The target is a DUF4873 domain-containing protein from Actinomycetes.

Target sequence: MIDIPTELVPAPDYSGPAVLDVPGAEVPVRVTLSGHLDPIDGRFHWYGRITADPGAELPDPGRGQVTLILPDGSAAAGRLQERDPWGNLRIVGVGAPPFAPEIR

Starting nanobody, numbered sequentially along the chain: QVQLVESGGGLVQAGGSLRLSCAASGSTSGIEYMGWYRQAPGKERELVAAINSYDGSTYYADSVKGRFTISRDNAKNTVYLQMNSLKPEDTAVYYCAADVWRPLKKYWGQGTQVTVSS

A model of the two together, with the target as the first chain:
Amino acid sequence: MIDIPTELVPAPDYSGPAVLDVPGAEVPVRVTLSGHLDPIDGRFHWYGRITADPGAELPDPGRGQVTLILPDGSAAAGRLQERDPWGNLRIVGVGAPPFAPEIR
Amino acid sequence: QVQLVESGGGLVQAGGSLRLSCAASGSTSGIEYMGWYRQAPGKERELVAAINSYDGSTYYADSVKGRFTISRDNAKNTVYLQMNSLKPEDTAVYYCAADVWRPLKKYWGQGTQVTVSS
């Protein structure tokens, strides 16, 4: 296994467990989240990768909003997007993220 | 910004082989994975193979497993698709793609034609 040096890969703003709240289910997941202030619309845009634990299933992306809830109870609305080639989901949101964004 | 340049397409007889290359340039450190897609006339673009930039994990569509191999040369920021035992149904325009994590964005190359004659 080839490791990429850590200093060459930007750290996420949050990496760890979360709950993905979708219609009809609360799904325990692991997430990697980040974001930035978009200069075009002046709003914070956040995004992440959602990974299932081994043997678990992620819900299919729907048309509606979902909620991502972190262990401290912080939550934000987002939308699920296409799966990556390995079956992980992506989530995007606009507005206050569920994590504390890194400034600078 | 990431720029992707494909090469290696062409005309080949069934049973033959081709090797596609995709060179990435620009802000490449944010690329999470690179992959090859293909699009035959009148069909949707489909994922063929992908390689994760961080851990080297690979993915192959069922239709190409055992025949195609994706690999990466980290020193050249280049991804290769070795296509063996080619079939006429592999005929398509093959596109390189790079998925960048920060900000979340997908970049595409211009495409390279692969034509497999029987």

All structures and binding outcomes here are computer predictions, not measurements.

The binder's N52, in CDR2, rests against target W86. What does N52I do to the strength of the complex?

Result: It weakens it, by prediction. The variant cannot be placed reliably on the target, so contacts offer no explanation. The starting design remains the incumbent, the best so far.

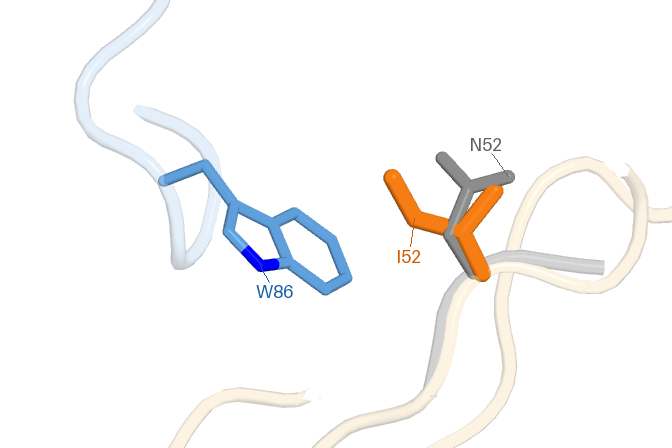
N52I laid onto the earlier pose near target W86, with the old side chain gray, the new one orange and target residues blue. The close-ups each come from a single predicted structure, whose polar contacts are dashed; a bond that most other predictions lack is treated as absent in the text.

In the binder's CDR3, R102 grazes target A11, S34 and Y47, while L104 leans on target R90. If R102Y/L104S were made, would binding suffer?

Result: No, it is predicted to hold steady, and neither change is kept. Y102 meets target Y47, S104 hydrogen-bonds to target Q81 and R90, and binder V100 gains a backbone hydrogen bond to R90. Losing the salt bridge from binder K106 to target E82 may offset these gains.

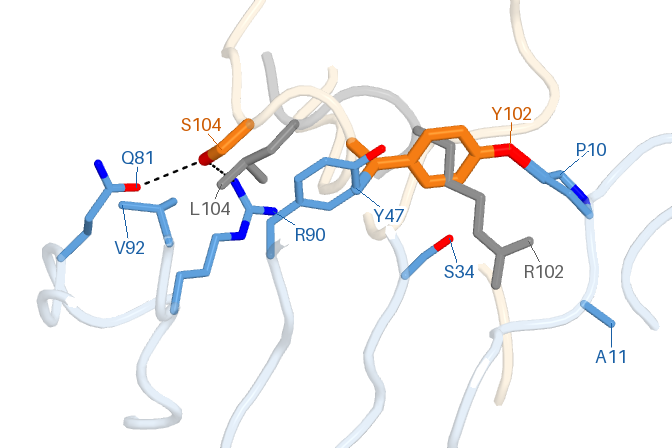
R102Y/L104S with target Y47, Q81 and R90.

The binder's S57, in CDR2, lies against target W86. Tighter or looser binding after S57F?

Result: Looser, as modelled, so the change is dropped. No dependable pose emerges; phenylalanine may be too bulky for a spot that serine fits.

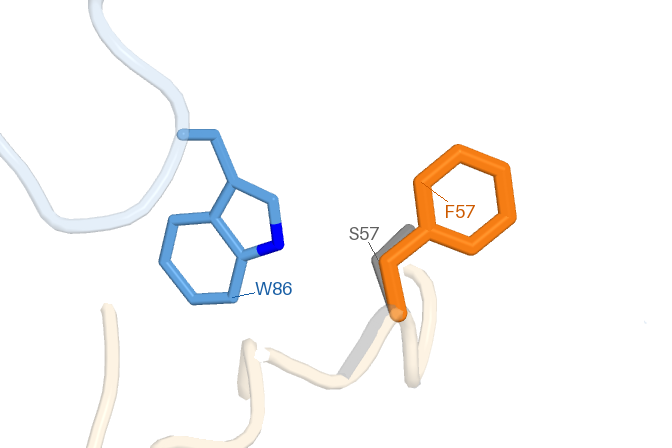
S57F laid onto the earlier pose near target W86.

The binder's Y33, in CDR1, covers the target's D84, P85 and W86 loop. Its N52 touches W86, and its V100, in CDR3, has no lasting partner. What does Y33W/N52I/V100T do to the complex?

Result: It is predicted to weaken it, and the incumbent stays. The pose is uncertain. N52I hurt alone and may do so here, but the three effects cannot be separated.

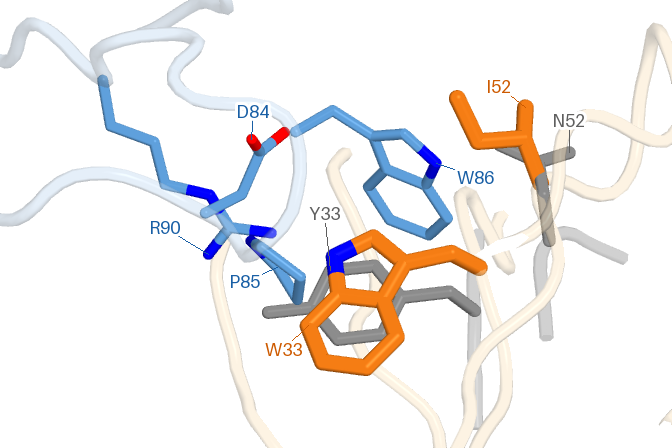
Y33W and N52I with target D84, P85, W86 and R90.

If Y33W alone replaced the binder's tyrosine over target D84, P85 and W86, would binding suffer?

Result: No, computed binding holds steady, and the change is set aside. The pose shifts, and W33 keeps target P85 and W86 but leaves D84, while binder K106 loses its salt bridge. Either aromatic ring seems able to cover this loop.

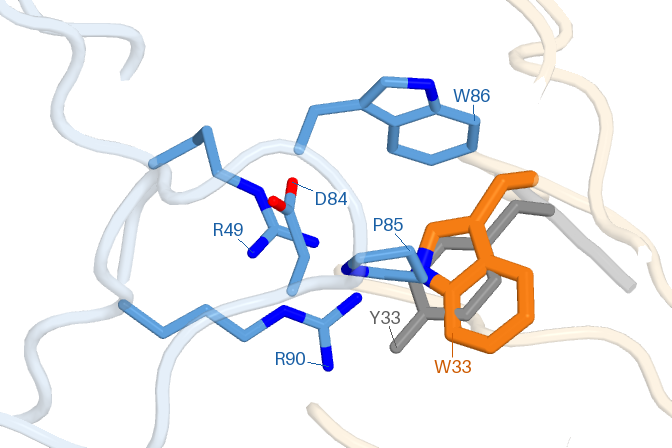
Y33W with target D84, P85 and W86.

In the binder's CDR2, I51 brushes target W86 and Y54 skims target I4 and V9. Tighter or looser after I51V/Y54V?

Result: Neither, really, in the prediction, so the incumbent stands. V51 still brushes W86, V54 finds no steady partner, and binder E32 no longer sits near the like-charged target D84. Such faint contacts probably had little to lose.

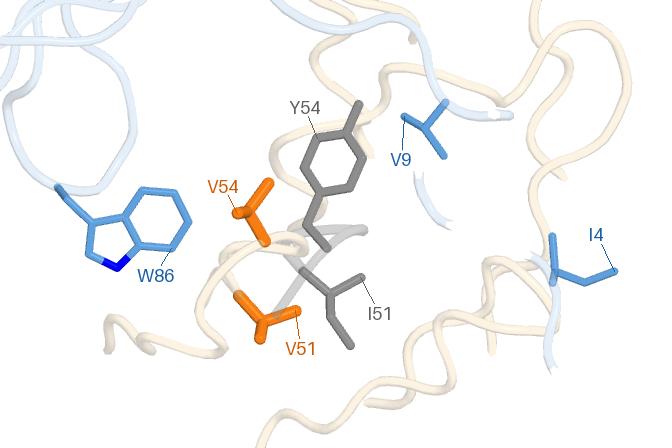
I51V/Y54V with target I4, V9 and W86.

The binder's Y33 covers target D84, P85 and W86, and its W101, in CDR3, lies over target G48. What does Y33G/W101Y do to the complex?

Result: It weakens the modelled complex and is discarded. No clear pose forms. Removing one ring and shrinking another probably sacrifices buried surface, though neither change can be singled out.

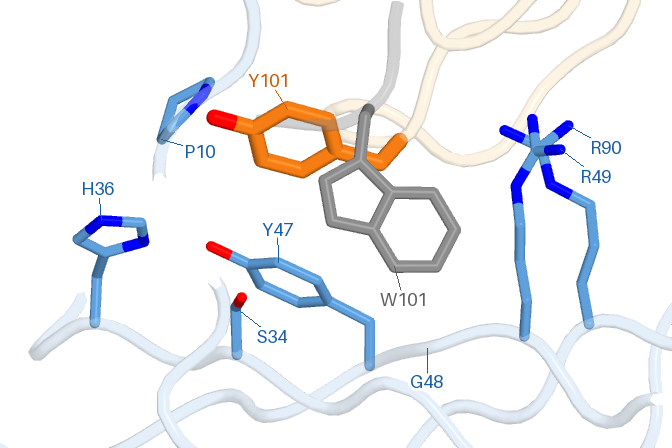
W101Y with target Y47, G48 and R49.

The binder's S29, in CDR1, only just reaches target L8. If S29Y were made, would binding suffer?

Result: No, it is expected to hold steady, and the incumbent is unchanged. Y29 spreads over target L8, V9 and P10, binder W101 also reaches P10, and binder E32 no longer crowds target D84. These contacts do not explain the lack of gain.

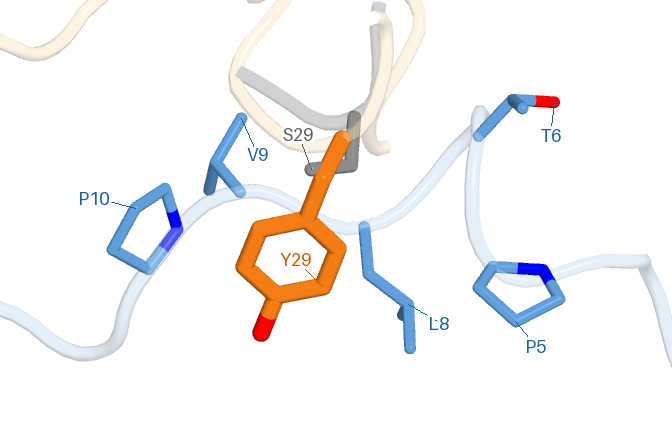
S29Y with target L8, V9 and P10.

The binder's G30, in CDR1, makes no steady contact. In its CDR2, N52 touches target W86 and Y59 rests on target P85 and W86. Tighter or looser after G30S/N52I/Y59L?

Result: Looser, by prediction, and nothing is kept. The binder's placement is unresolved. N52I is again a suspect, but its share is unknown.

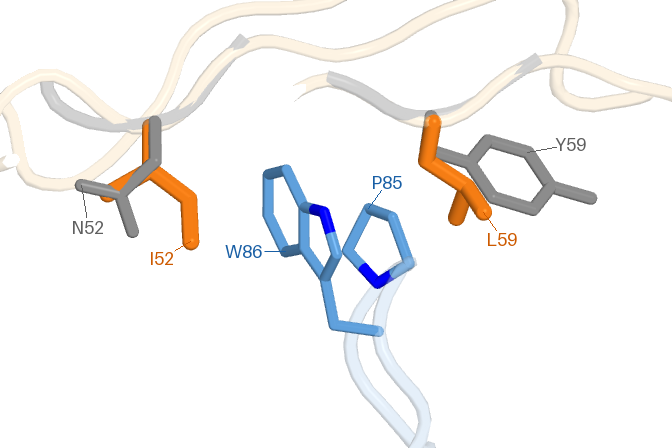
N52I and Y59L laid onto the earlier pose near target P85 and W86.

The binder's A50, in CDR2, nestles against target P85 and W86, and its W101 covers target G48. What does A50V/W101L do to the complex?

Result: It is computed to weaken it, with no trustworthy pose, so both changes go. Valine may crowd the loop, or leucine may cover the glycine less well than a broad, flat tryptophan.

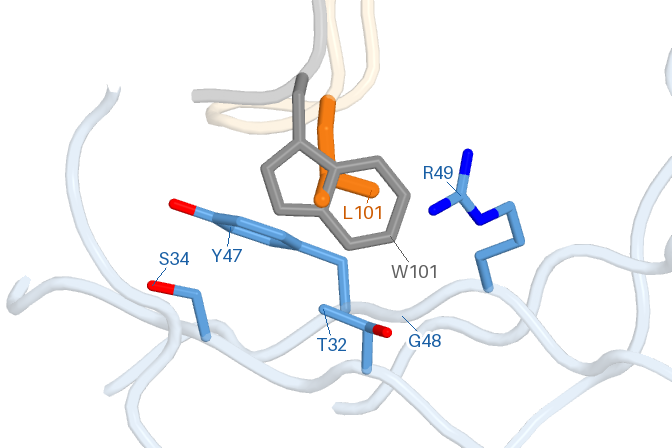
W101L laid onto the earlier pose near target Y47, G48 and R49.

The binder's E32, in CDR1, forms salt bridges with target R49 and R90 but sits near the target's acidic D84. Its N52 touches target W86, and its R102 grazes target A11, S34 and Y47. If E32D/N52I/R102Y were made, would binding suffer?

Result: No, predicted binding actually improves, and this becomes the incumbent. In a shifted pose, D32 keeps both salt bridges without the close approach to D84, and I52 contacts target R49 and W86. Y102 settles against target H36, H45 and Y47, hydrogen-bonding to target D38 and H45.

Elsewhere, binder Y54 gains target A11 and P12, and binder N74 gains target V9. Binder A50 loses target P85, and binder K106 loses its salt bridge. N52I hurt alone, so the changes may depend on one another in the new pose; none earns sole credit.

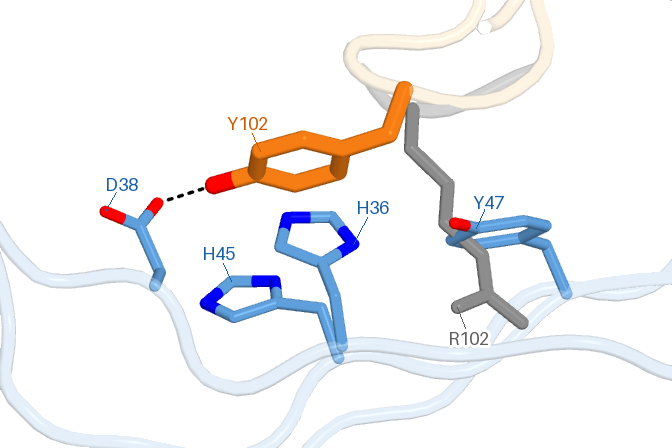
R102Y with target H36, D38, H45 and Y47, the old binder laid onto the new pose.

The binder's Y59 rests on target P85 and W86, while its V100 has no steady contact. Tighter or looser after Y59L/V100T?

Result: Tighter, as modelled, and both changes carry forward. L59 keeps the same partners, suggesting that a nonpolar side chain suffices, and the T100 backbone hydrogen-bonds to target R90. Either change could be responsible.

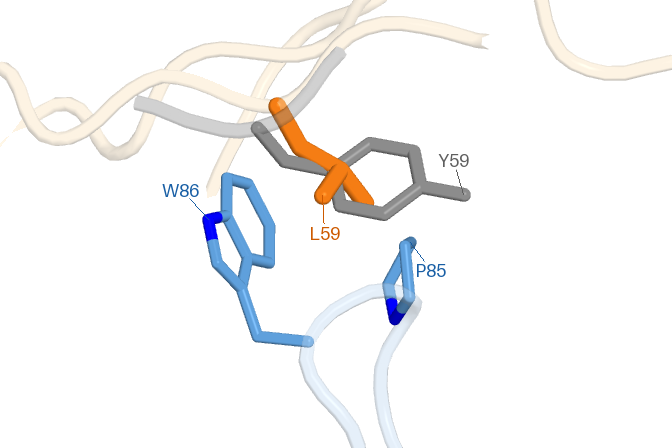
Y59L with target P85 and W86.

The binder's L104 now leans on target Q81 and R90. What does L104S do to the complex?

Result: It strengthens the predicted complex and joins the incumbent. S104 hydrogen-bonds to R90, and a small hydroxyl probably suits that charged group better than leucine's hydrocarbon does.

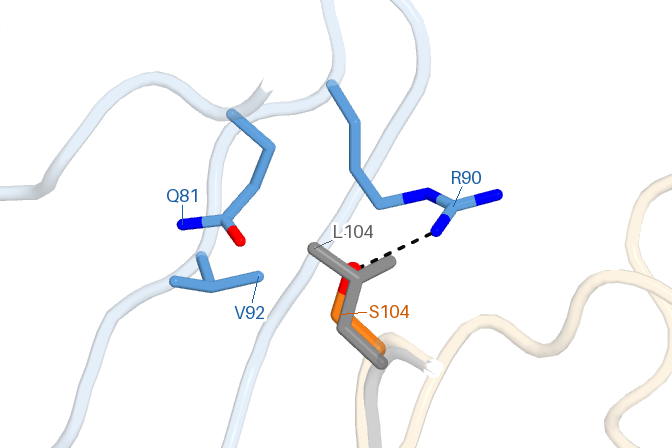
L104S with target Q81, R90 and V92.

The binder's I51 brushes target W86, and its S104 hydrogen-bonds to target R90. Its Y102 sits against target H36, D38, H45 and Y47, with a hydrogen bond to D38. If I51L/Y102L/S104T were made, would binding suffer?

Result: Yes, predicted binding suffers badly, and the incumbent stays. L51 still brushes W86, L102 touches target H45, Y47 and V92, and T104 touches target Q81. The hydrogen bonds from binder positions 100, 102 and 104 all vanish, a plausible cause.

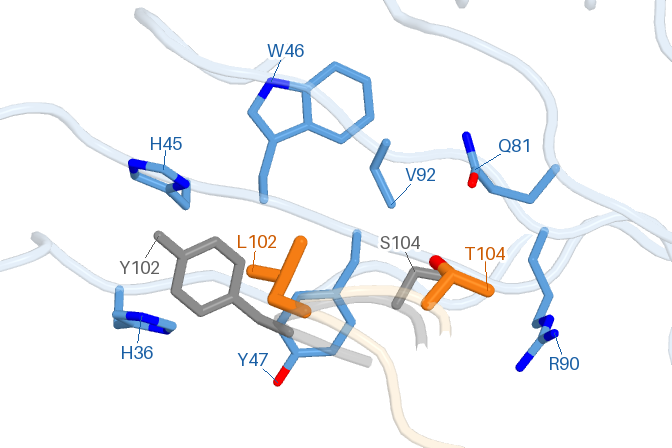
Y102L and S104T with target H45, Y47, Q81, R90 and V92.

Tighter or looser after S104T alone, at the binder serine that hydrogen-bonds to target R90?

Result: Much looser, by prediction, so serine stays. T104 touches R90 without the hydrogen bond. Its extra methyl group may keep the hydroxyl from lining up.

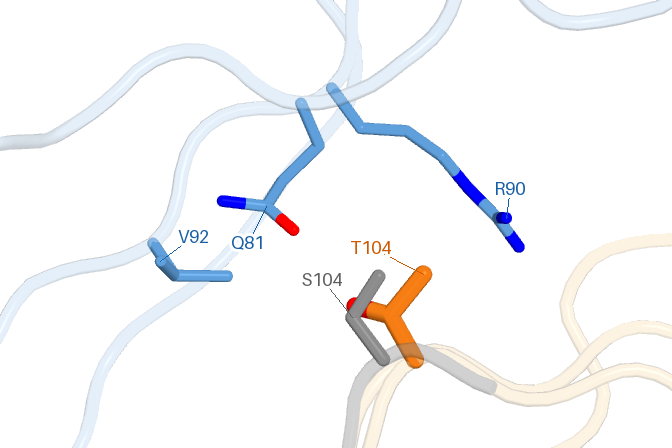
S104T with target Q81, R90 and V92.

The binder's Y102 contacts target H36, H45 and Y47 and hydrogen-bonds to target D38. What does Y102L alone do to the complex?

Result: It greatly weakens the modelled complex and is dropped. L102 retains only H45 and Y47. Tyrosine's ring and hydroxyl appear necessary to span these strands and reach D38.

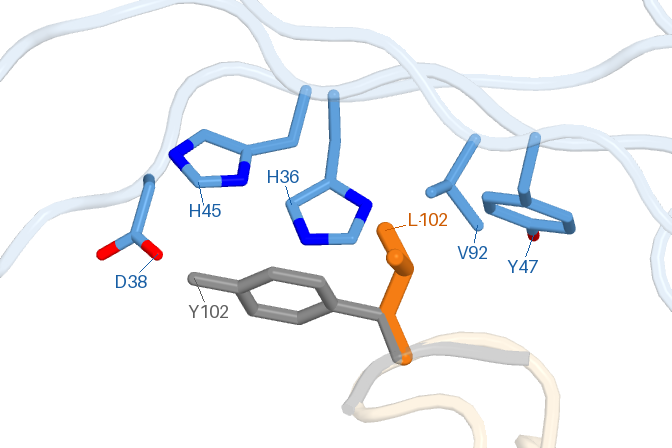
Y102L with target H36, D38, H45 and Y47.

The binder's Y54 now lies against target V9 and P12. If Y54M were made, would binding suffer?

Result: No, it is expected to hold steady, and the incumbent keeps its tyrosine. M54 merely skims V9, and binder Y102 loses some contact with target D38. As with valine earlier, position 54 seems forgiving.

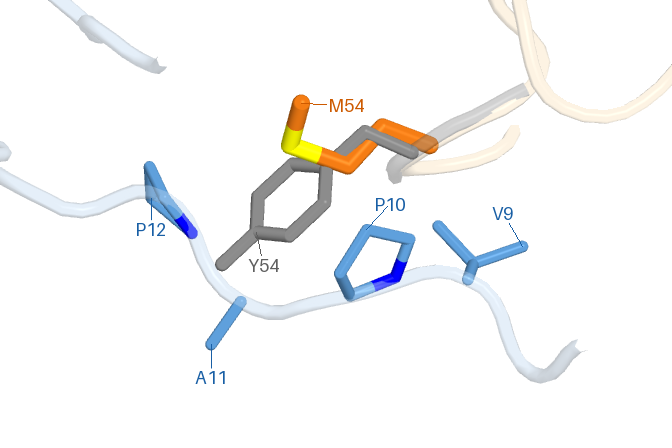
Y54M with target V9, P10, A11 and P12.

The binder's D32 forms salt bridges with target R49 and R90. Tighter or looser after D32G?

Result: Far looser in the prediction, so aspartate stays. No convincing pose remains. Glycine offers the two arginines no charge and may also make CDR1 floppier.

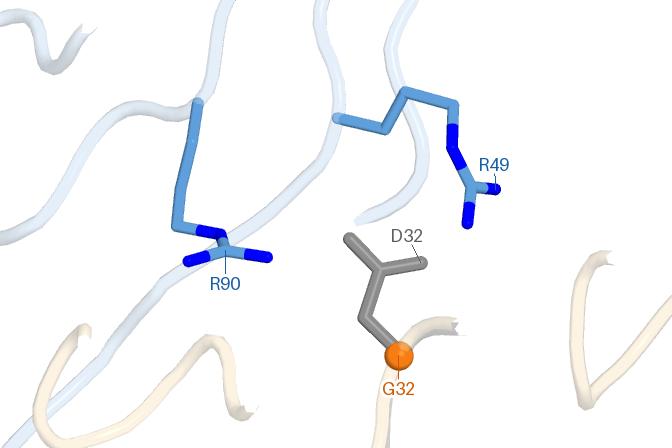
D32G laid onto the earlier pose near target R49 and R90.

The binder's Y33 still covers target D84, P85 and W86. What does Y33W do to the present complex?

Result: It strengthens it, as computed, and is kept. W33 contacts P85 and W86 but not D84, just as when this change made no difference, so the contacts do not explain the gain. The intervening changes may have positioned the larger ring better.

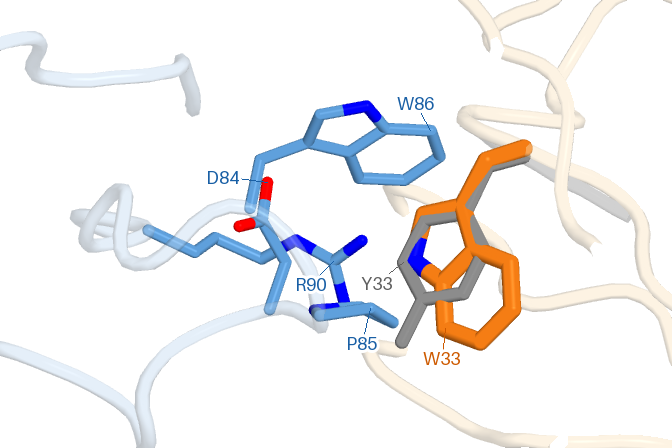
Y33W with target D84, P85, W86 and R90.

The best design carries E32D/Y33W/N52I/Y59L/V100T/R102Y/L104S. It is predicted to bind far better than the start, with a confidently modelled interface.

Final sequence: QVQLVESGGGLVQAGGSLRLSCAASGSTSGIDWMGWYRQAPGKERELVAAIISYDGSTLYADSVKGRFTISRDNAKNTVYLQMNSLKPEDTAVYYCAADTWYPSKKYWGQGTQVTVSS

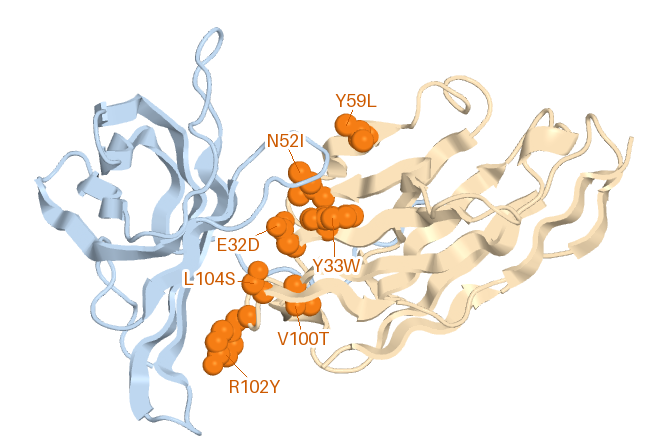
The final complex, target pale blue and binder pale orange, with side chains that differ from the start as orange spheres.

The predictions favor a binder that meets the target's R49 and R90 with charge and hydrogen bonds. That means an aspartate at binder position 32, with D99, the T100 backbone and a serine at 104 converging on R90. On the target's strands, they favor aromatic rings: binder W101 across Y47, G48, R49 and R90, and binder Y102 against H36, H45 and Y47, its hydroxyl reaching D38.

Around the target's P85 and W86, they favor a nonpolar cradle of binder W33, L47, A50, I52 and L59, with a backbone hydrogen bond from binder T58 to W86. I52 and W33 appear to suit this site only alongside other changes.

The predictions argue against glycine at binder position 32, phenylalanine at 57, leucine at 102 and threonine at 104, and more tentatively against shrinking W101. Contacts from binder positions 29 and 54 to the target's N-terminal loop seem to matter little.